# Substitutions at the interface of a nanobody with an endonuclease

Target, an endonuclease: MTRINTIDPSLLLNEHLIAELRELPRIPNAVLSGKAKINLSKIPAVYTLGTGHVTFFYNKLGYLRDRHVALRAEYLTRNGKEYMDGAYEDFDLSPLSNSLFHRHLCADWQPTPESVKINVERIRERFELRKRAYRFGTEIINDEAAWDTYYEKLKEKYDFL

Starting nanobody, numbered sequentially along the chain: QVQLQESGGGTVQPGGSLKLSCSAAPETYRRIAMAGWFRQAPGQEREFVAGINRRDGSTYYADSVKGRFTISRDNAMNAVYLQMNSVKAEDTAVYYCAAELPRSPGNPFDIDSYWGQGTQVTVSS

Folding the sequences together gives this model.
Amino acid sequence: MTRINTIDPSLLLNEHLIAELRELPRIPNAVLSGKAKINLSKIPAVYTLGTGHVTFFYNKLGYLRDRHVALRAEYLTRNGKEYMDGAYEDFDLSPLSNSLFHRHLCADWQPTPESVKINVERIRERFELRKRAYRFGTEIINDEAAWDTYYEKLKEKYDFL
Amino acid sequence: QVQLQESGGGTVQPGGSLKLSCSAAPETYRRIAMAGWFRQAPGQEREFVAGINRRDGSTYYADSVKGRFTISRDNAMNAVYLQMNSVKAEDTAVYYCAAELPRSPGNPFDIDSYWGQGTQVTVSS
């Protein structure tokens, strides 16, 4: 399953940071390889976690490139080393951006307040199910006080929370 | 040398229809990966109108023309067409056919772009 988060990489839980580093390249790689079937009329207008999640990003590959860079930088900051010791290759959009007919797929995007709220609510739901402790950097989020501390950091970044 | 031959331009009333054609020699046409149309009004930059993948026929449109214009190709005639319906005054422009051809079959990222000489479309009452 491929999921793109909308929360700033500096505020992702550890497991979400690593999962997204693994999963994000699947979308631009599918486009670049020709495996993705691009139908611009069927690209969803809004971000969702369900049906259309992947296709929503087919024309926002510039956003995905920038996010990927930020995710790698955050991993380096938290761990003092490159993700997969630098063996992990970035994807290259130049084949699309150099094309007269495909450069429009390389667009930027800005996460909306609604898209951020969706992801914050998802994290809260999983915390309430509490089958395992979540980590934020070296901090363990295992009770309501730890959650409240983490949530305050989210509110510092996002004034609409 | 790659040559794209445009035709079909002219004057049309608002709400009317016009069909543009763009053709190439057979050996050139079969090498085309992507083809389409751009337009340029006086004092403005050239803008994308519509594109088509020659091999699979998939199409792409600028928002300003979606639902009114249809791009198509005819591989037997070595041609790409732009059907312009429900035309508006703002569609007045020089229309340019464009095509992308790989320089070699082994490198899909190594393309050359080619342009027609342009054909005038004027929408006037």

All structures and binding outcomes described here were computed predictions, and none was measured.

## CDR1 and CDR2 around target F101

After M34Y+Y60H, the binder showed a predicted gain in affinity over the starting sequence. In CDR1, M34 had rested against target F101 and H102; tyrosine kept those contacts and added a hydrogen bond to H102. In CDR2, Y60 had met only target L40, whereas histidine also reached F101 and hydrogen-bonded to H104. Polar rings plausibly suited this mixture of aromatic surface and hydrogen-bonding groups, although neither substitution was tested alone. This mutant became the parent sequence.

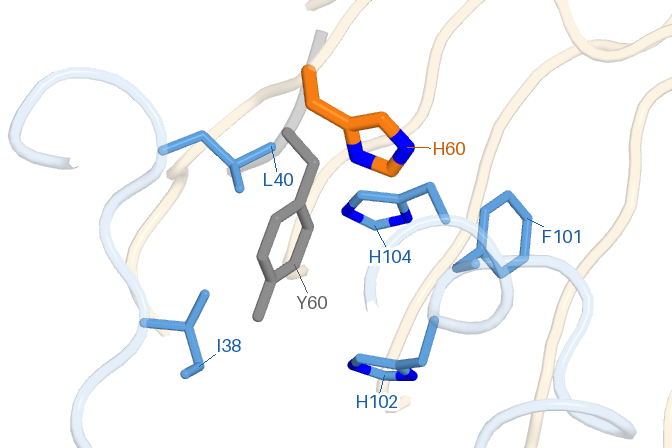
Y60H among target I38, L40, F101, H102 and H104, with the old side chain gray, the new one orange and target residues blue. In every panel, a dashed line is a polar contact in that particular model; the text goes by what most predictions agree on, which may be fewer bonds.

Against the target, the Y34I+A35L mutant was predicted to perform far worse than the parent sequence. I34 still met target F101 but lost both packing and hydrogen bonding with H102, while L35, like alanine, only grazed F101. New contacts from binder A98 to target F101 and from binder I111 to target S99 did not compensate, suggesting that the tyrosine mattered.

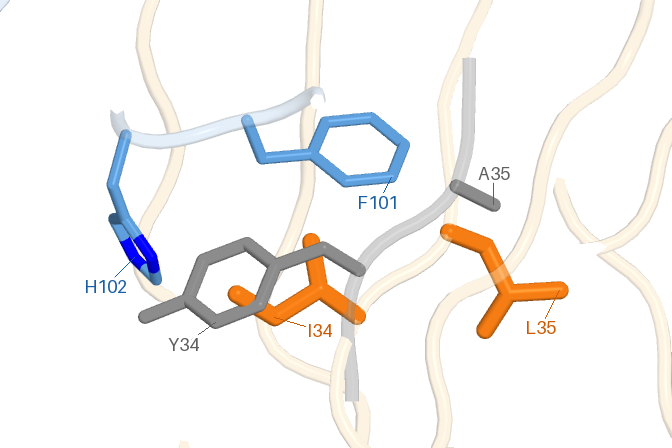
Y34I+A35L beside target F101 and H102.

## CDR3 along target residues 95–102

The computed binding call for Y34R+F109Y+S113Y was a large loss. In the parent sequence, binder F109 lay against target P95, L96 and H102, and binder S113 skirted target L100. The mutant could not be placed reliably, so its contacts offered no explanation. A charged arginine beside the nonpolar ring of target F101 was one possible cause.

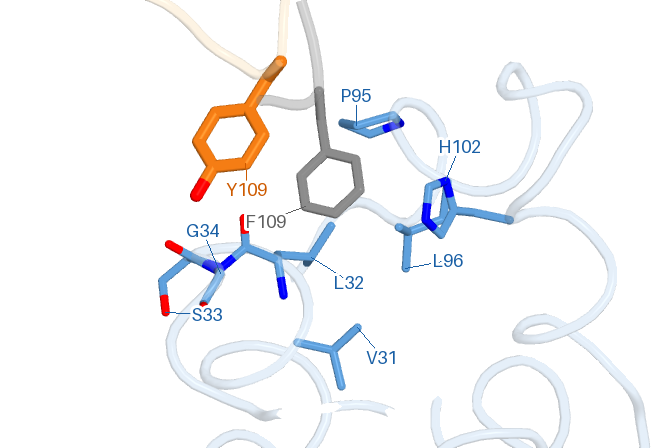
F109Y, superposed on the parent pose, with target V31, L32, S33, G34, P95, L96 and H102.

In our computational screen, E100M+F109M was predicted to weaken binding greatly. Binder E100 had hydrogen-bonded to target S99 and the backbone of L100, which methionine is poorly equipped to do. F109M also exchanged a rigid ring near target P95 for a flexible chain. No dependable binding mode emerged.

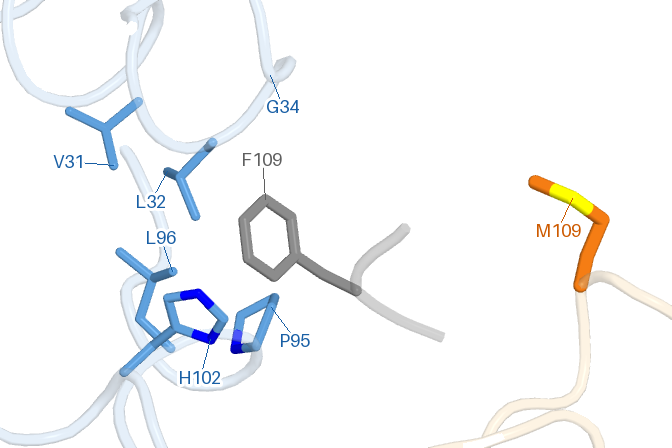
F109M, superposed on the parent pose, with target V31, L32, G34, P95, L96 and H102.

Modelled binding with E100L+F109R worsened sharply, and the arrangement of the complex was again uncertain. A leucine side chain cannot accept the hydrogen bonds that glutamate received from the target loop, and arginine brought charge to a position that had faced target P95 and L96. Either mismatch could have been responsible.

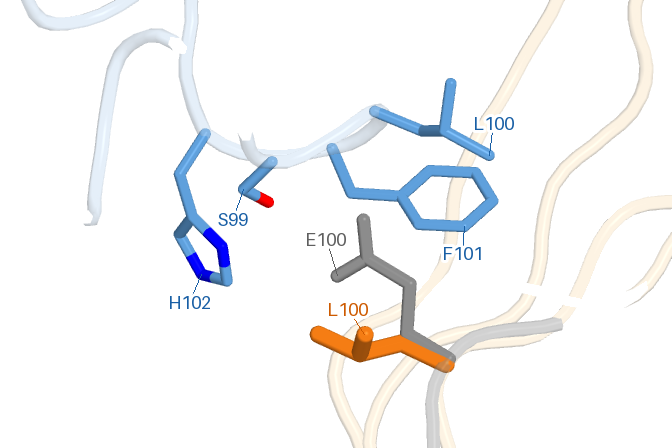
E100L, superposed on the parent pose, with target S99, L100, F101 and H102.

## Small residues and their neighbours near target L100 and F101

After Y34L+A98M, the binder showed a large predicted loss in affinity relative to the parent sequence, with no settled orientation on the target. Leucine lacked the hydroxyl with which Y34 could bond to target H102. Binder A98 had only brushed target L100 and F101, but light contact did not necessarily mean room for methionine.

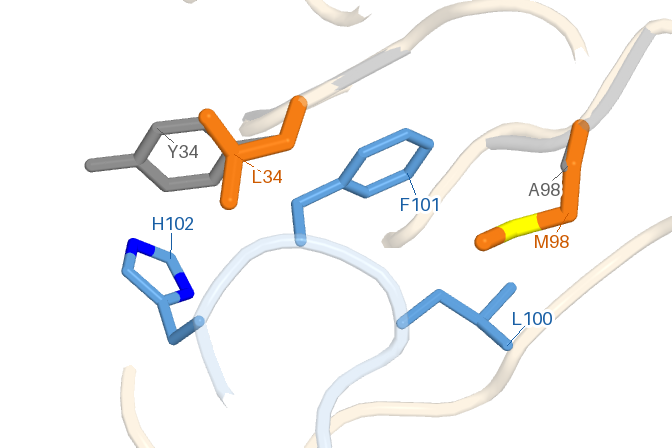
Y34L+A98M, superposed on the parent pose, with target L100, F101 and H102.

The A35K+A99L mutant performed far worse than the parent sequence in the predictions. Both alanines had lain at the fringe of target F101, and no trustworthy complex was obtained with their replacements. Added bulk or a poorly solvated lysine may have disturbed the adjacent binder residues Y34 and E100.

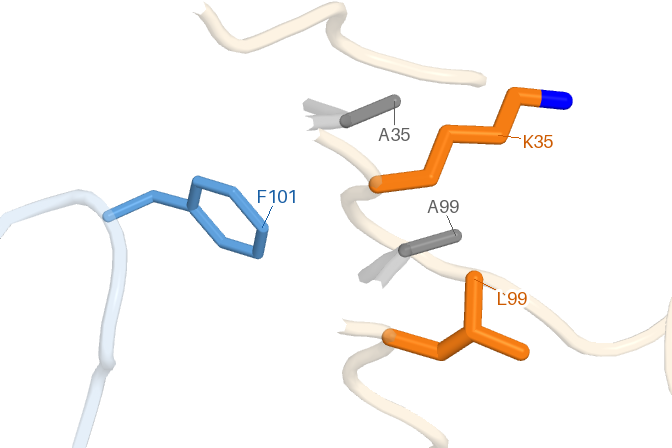
A35K+A99L with target F101.

For A99W+F109Y, the predicted result was a loss in binding. Despite its size, binder W99 made no consistent contact with the target. Y109 retained target P95 but gave up L96 and H102, and the hydrogen bond from binder Y34 to target H102 disappeared. Poorer engagement of that histidine may have contributed.

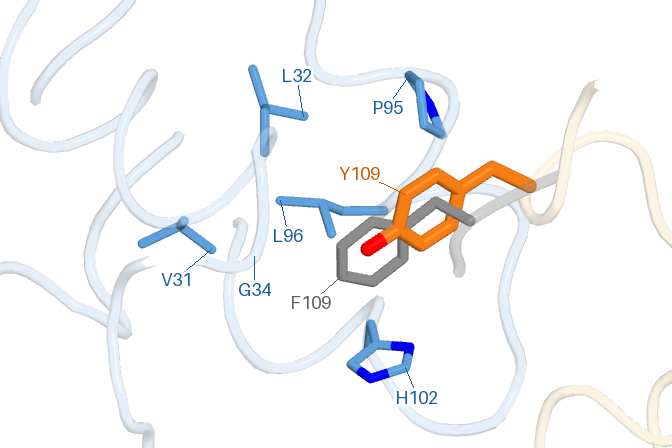
F109Y with target V31, L32, G34, P95, L96 and H102.

Y34R+E100M was predicted to weaken binding severely. It removed the side chains that had hydrogen-bonded to target H102, S99 and the L100 backbone. Losing these directional interactions together could explain why the mutant had no well-defined position on the target.

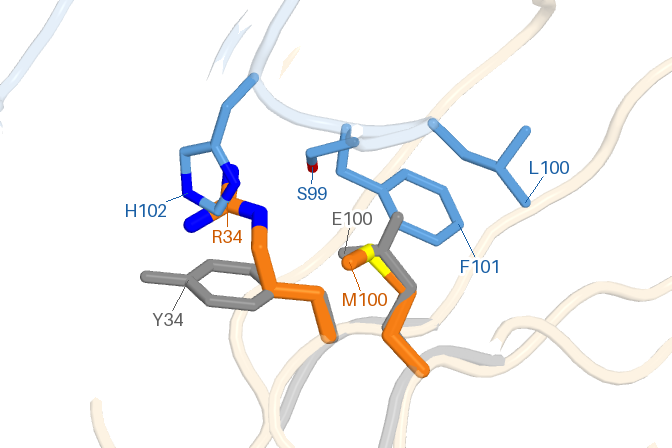
Y34R+E100M, superposed on the parent pose, with target S99, L100, F101 and H102.

Computed binding with A35M+E100W fell steeply, leaving no reliable structure to inspect. Tryptophan put a bulky ring where a carboxylate had accepted hydrogen bonds from the target loop, and methionine enlarged a residue at the edge of target F101. Both crowding and lost polar contacts were plausible causes.

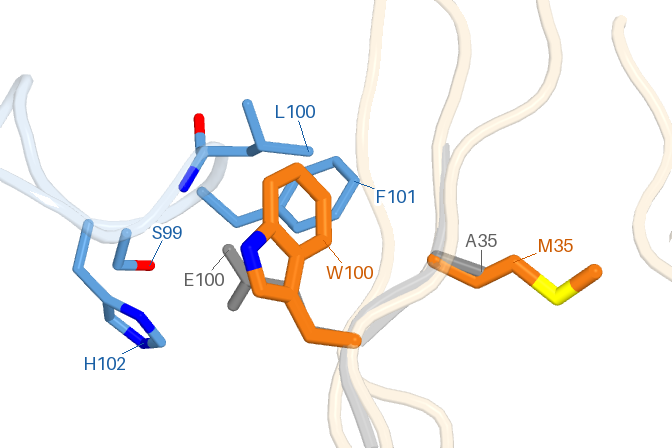
A35M+E100W, superposed on the parent pose, with target S99, L100, F101 and H102.

After G51A+E100W+F109M, expected affinity was far below that of the parent sequence, and the binding geometry was unresolved. G51A added only a methyl group in CDR2, near target F101. Its effect could not be separated from the removal of the binder's E100 carboxylate and F109 ring.

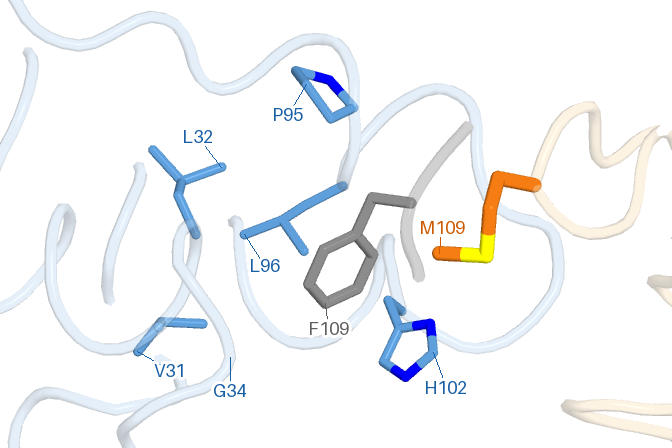
F109M, superposed on the parent pose, beside target V31, L32, G34, P95, L96 and H102.

Against the target, the G36M+G51I mutant was modelled as far worse than the parent sequence. Both glycines had made marginal contact with target F101, and the mutant yielded no credible placement. Adding both large side chains may have crowded that ring or strained the binder's backbone.

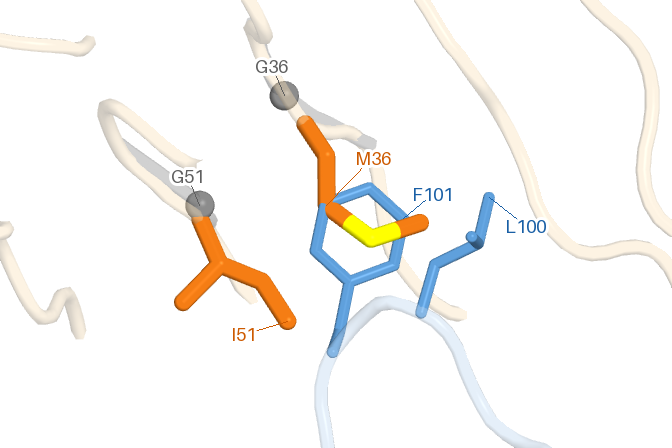
G36M+G51I, superposed on the parent pose, with target L100 and F101.

## The flanks at target P95 and H104

The computed call for A99F+F109N was a loss in binding. Binder F99 found no lasting partner on the target. N109 stayed against target P95 and gained a hydrogen bond to S94, but no longer reached L96 or H102. The new polar contact apparently did not offset the combined cost of the substitutions.

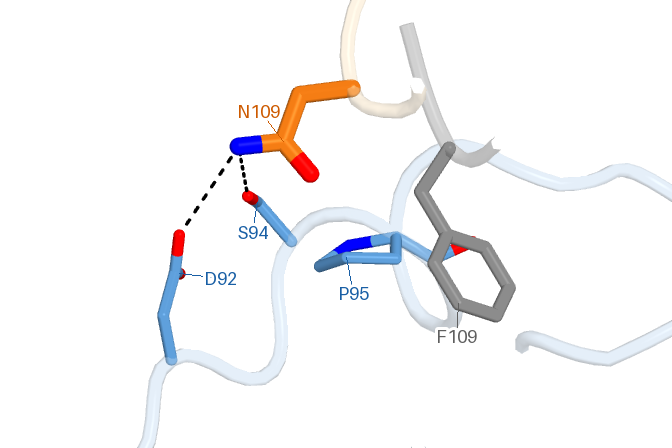
F109N with target D92, S94 and P95, the parent binder superposed on the mutant pose.

In the screen, H60Y+F109Y was predicted to weaken binding. The restored Y60 contacted target L40, F101 and H104, but hydrogen-bonded to the F101 backbone instead of H104. Y109 again kept only target P95. Because both flanks changed, the result did not establish that histidine was the better residue at binder position 60.

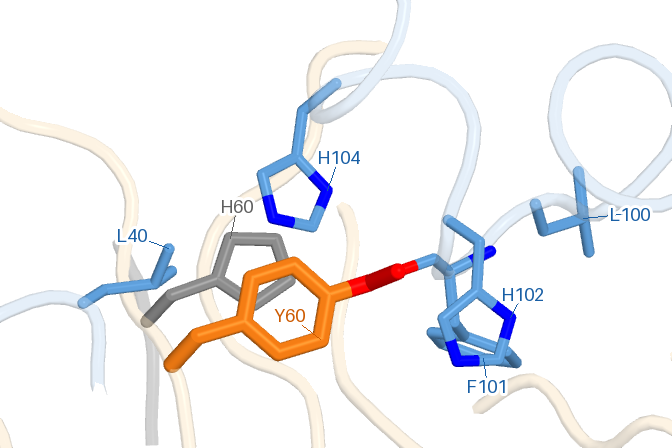
H60Y with target L40, L100, F101, H102 and H104.

## The target 99–101 loop and surrounding helices

Predicted binding with G36L+I111F improved. Leucine supplied a nonpolar side chain against target L100 and F101, and F111 reached target S99 and H102, where isoleucine had made no persistent contact. Binder F38, F48 and E100 ceased to pack against target F101, while E100 gained a hydrogen bond to its backbone, suggesting that the loop had resettled against L36. Binder position 36 could therefore accept bulk, at least with G51 retained. Both substitutions were carried into the parent sequence.

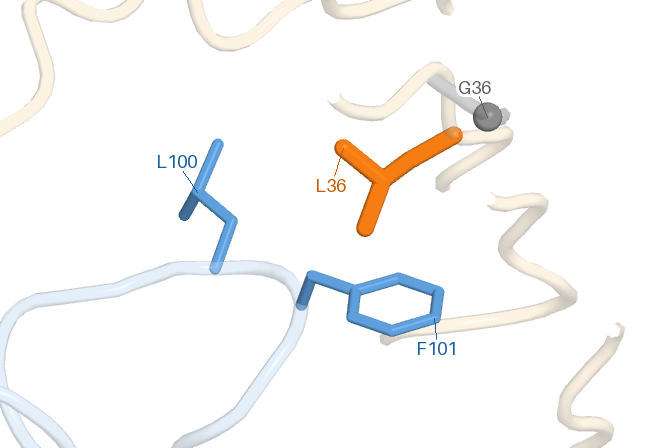
G36L with target L100 and F101.

After L101I+N107H+F109Y, the binder showed a predicted gain in affinity over this updated parent sequence. Binder positions 101 and 107 made no stable target contact before or after. F109 by now lay against target V31 and L32 as well as P95, L96 and H102; tyrosine preserved all of these and added a hydrogen bond to the V31 backbone. F109Y had earlier appeared in less favorable mutants, so its hydroxyl may have become useful only once the ring sat near V31. Indirect effects of the other substitutions on CDR3 could not be excluded, and all three were kept.

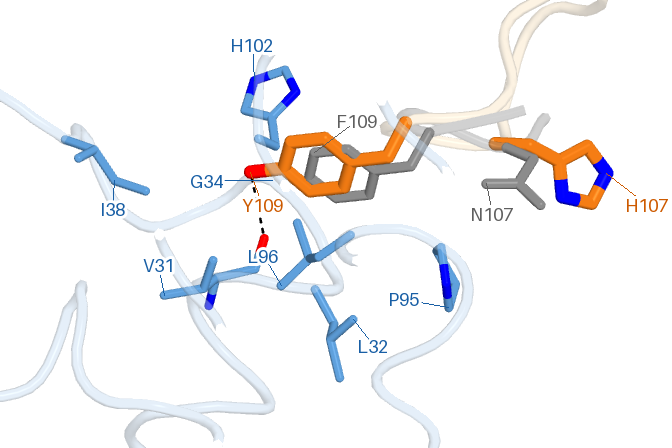
N107H+F109Y with target V31, L32, G34, I38, P95, L96 and H102.

## The interface as a whole

The best design, predicted to bind far better than the starting nanobody, carried M34Y+G36L+Y60H+L101I+N107H+F109Y+I111F and gave a confidently modelled interface.

Its sequence was: QVQLQESGGGTVQPGGSLKLSCSAAPETYRRIAYALWFRQAPGQEREFVAGINRRDGSTHYADSVKGRFTISRDNAMNAVYLQMNSVKAEDTAVYYCAAEIPRSPGHPYDFDSYWGQGTQVTVSS

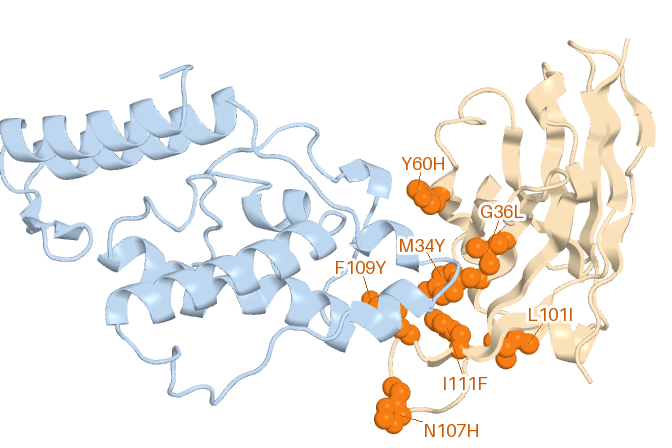
The final complex, with the target pale blue, the binder pale orange and side chains that differ from the start as orange spheres.

The predictions favored a binder that surrounded target L100 and F101 with nonpolar surface while hydrogen-bonding to their backbone. Binder Y34 and L36, with framework F38 and W115, supplied the surface, and E100 bonded to that backbone and to target S99. Aromatic rings at binder positions 34, 109 and 111 gathered around target H102, with Y109 also spanning V31, L32, P95 and L96. At the edges, binder P108 met target G34, and binder H60 met target L40 and H104. The early hydrogen bonds of Y34 and H60 were absent from the final model, so their lasting contribution may have been packing.

The predictions disfavored mutants that replaced binder E100 with a hydrophobic residue, exchanged Y34 for an aliphatic or charged one, removed the ring at position 109, or enlarged A35, G51, A98 or A99. Because every mutant combined substitutions, these preferences remained inferences about the individual positions.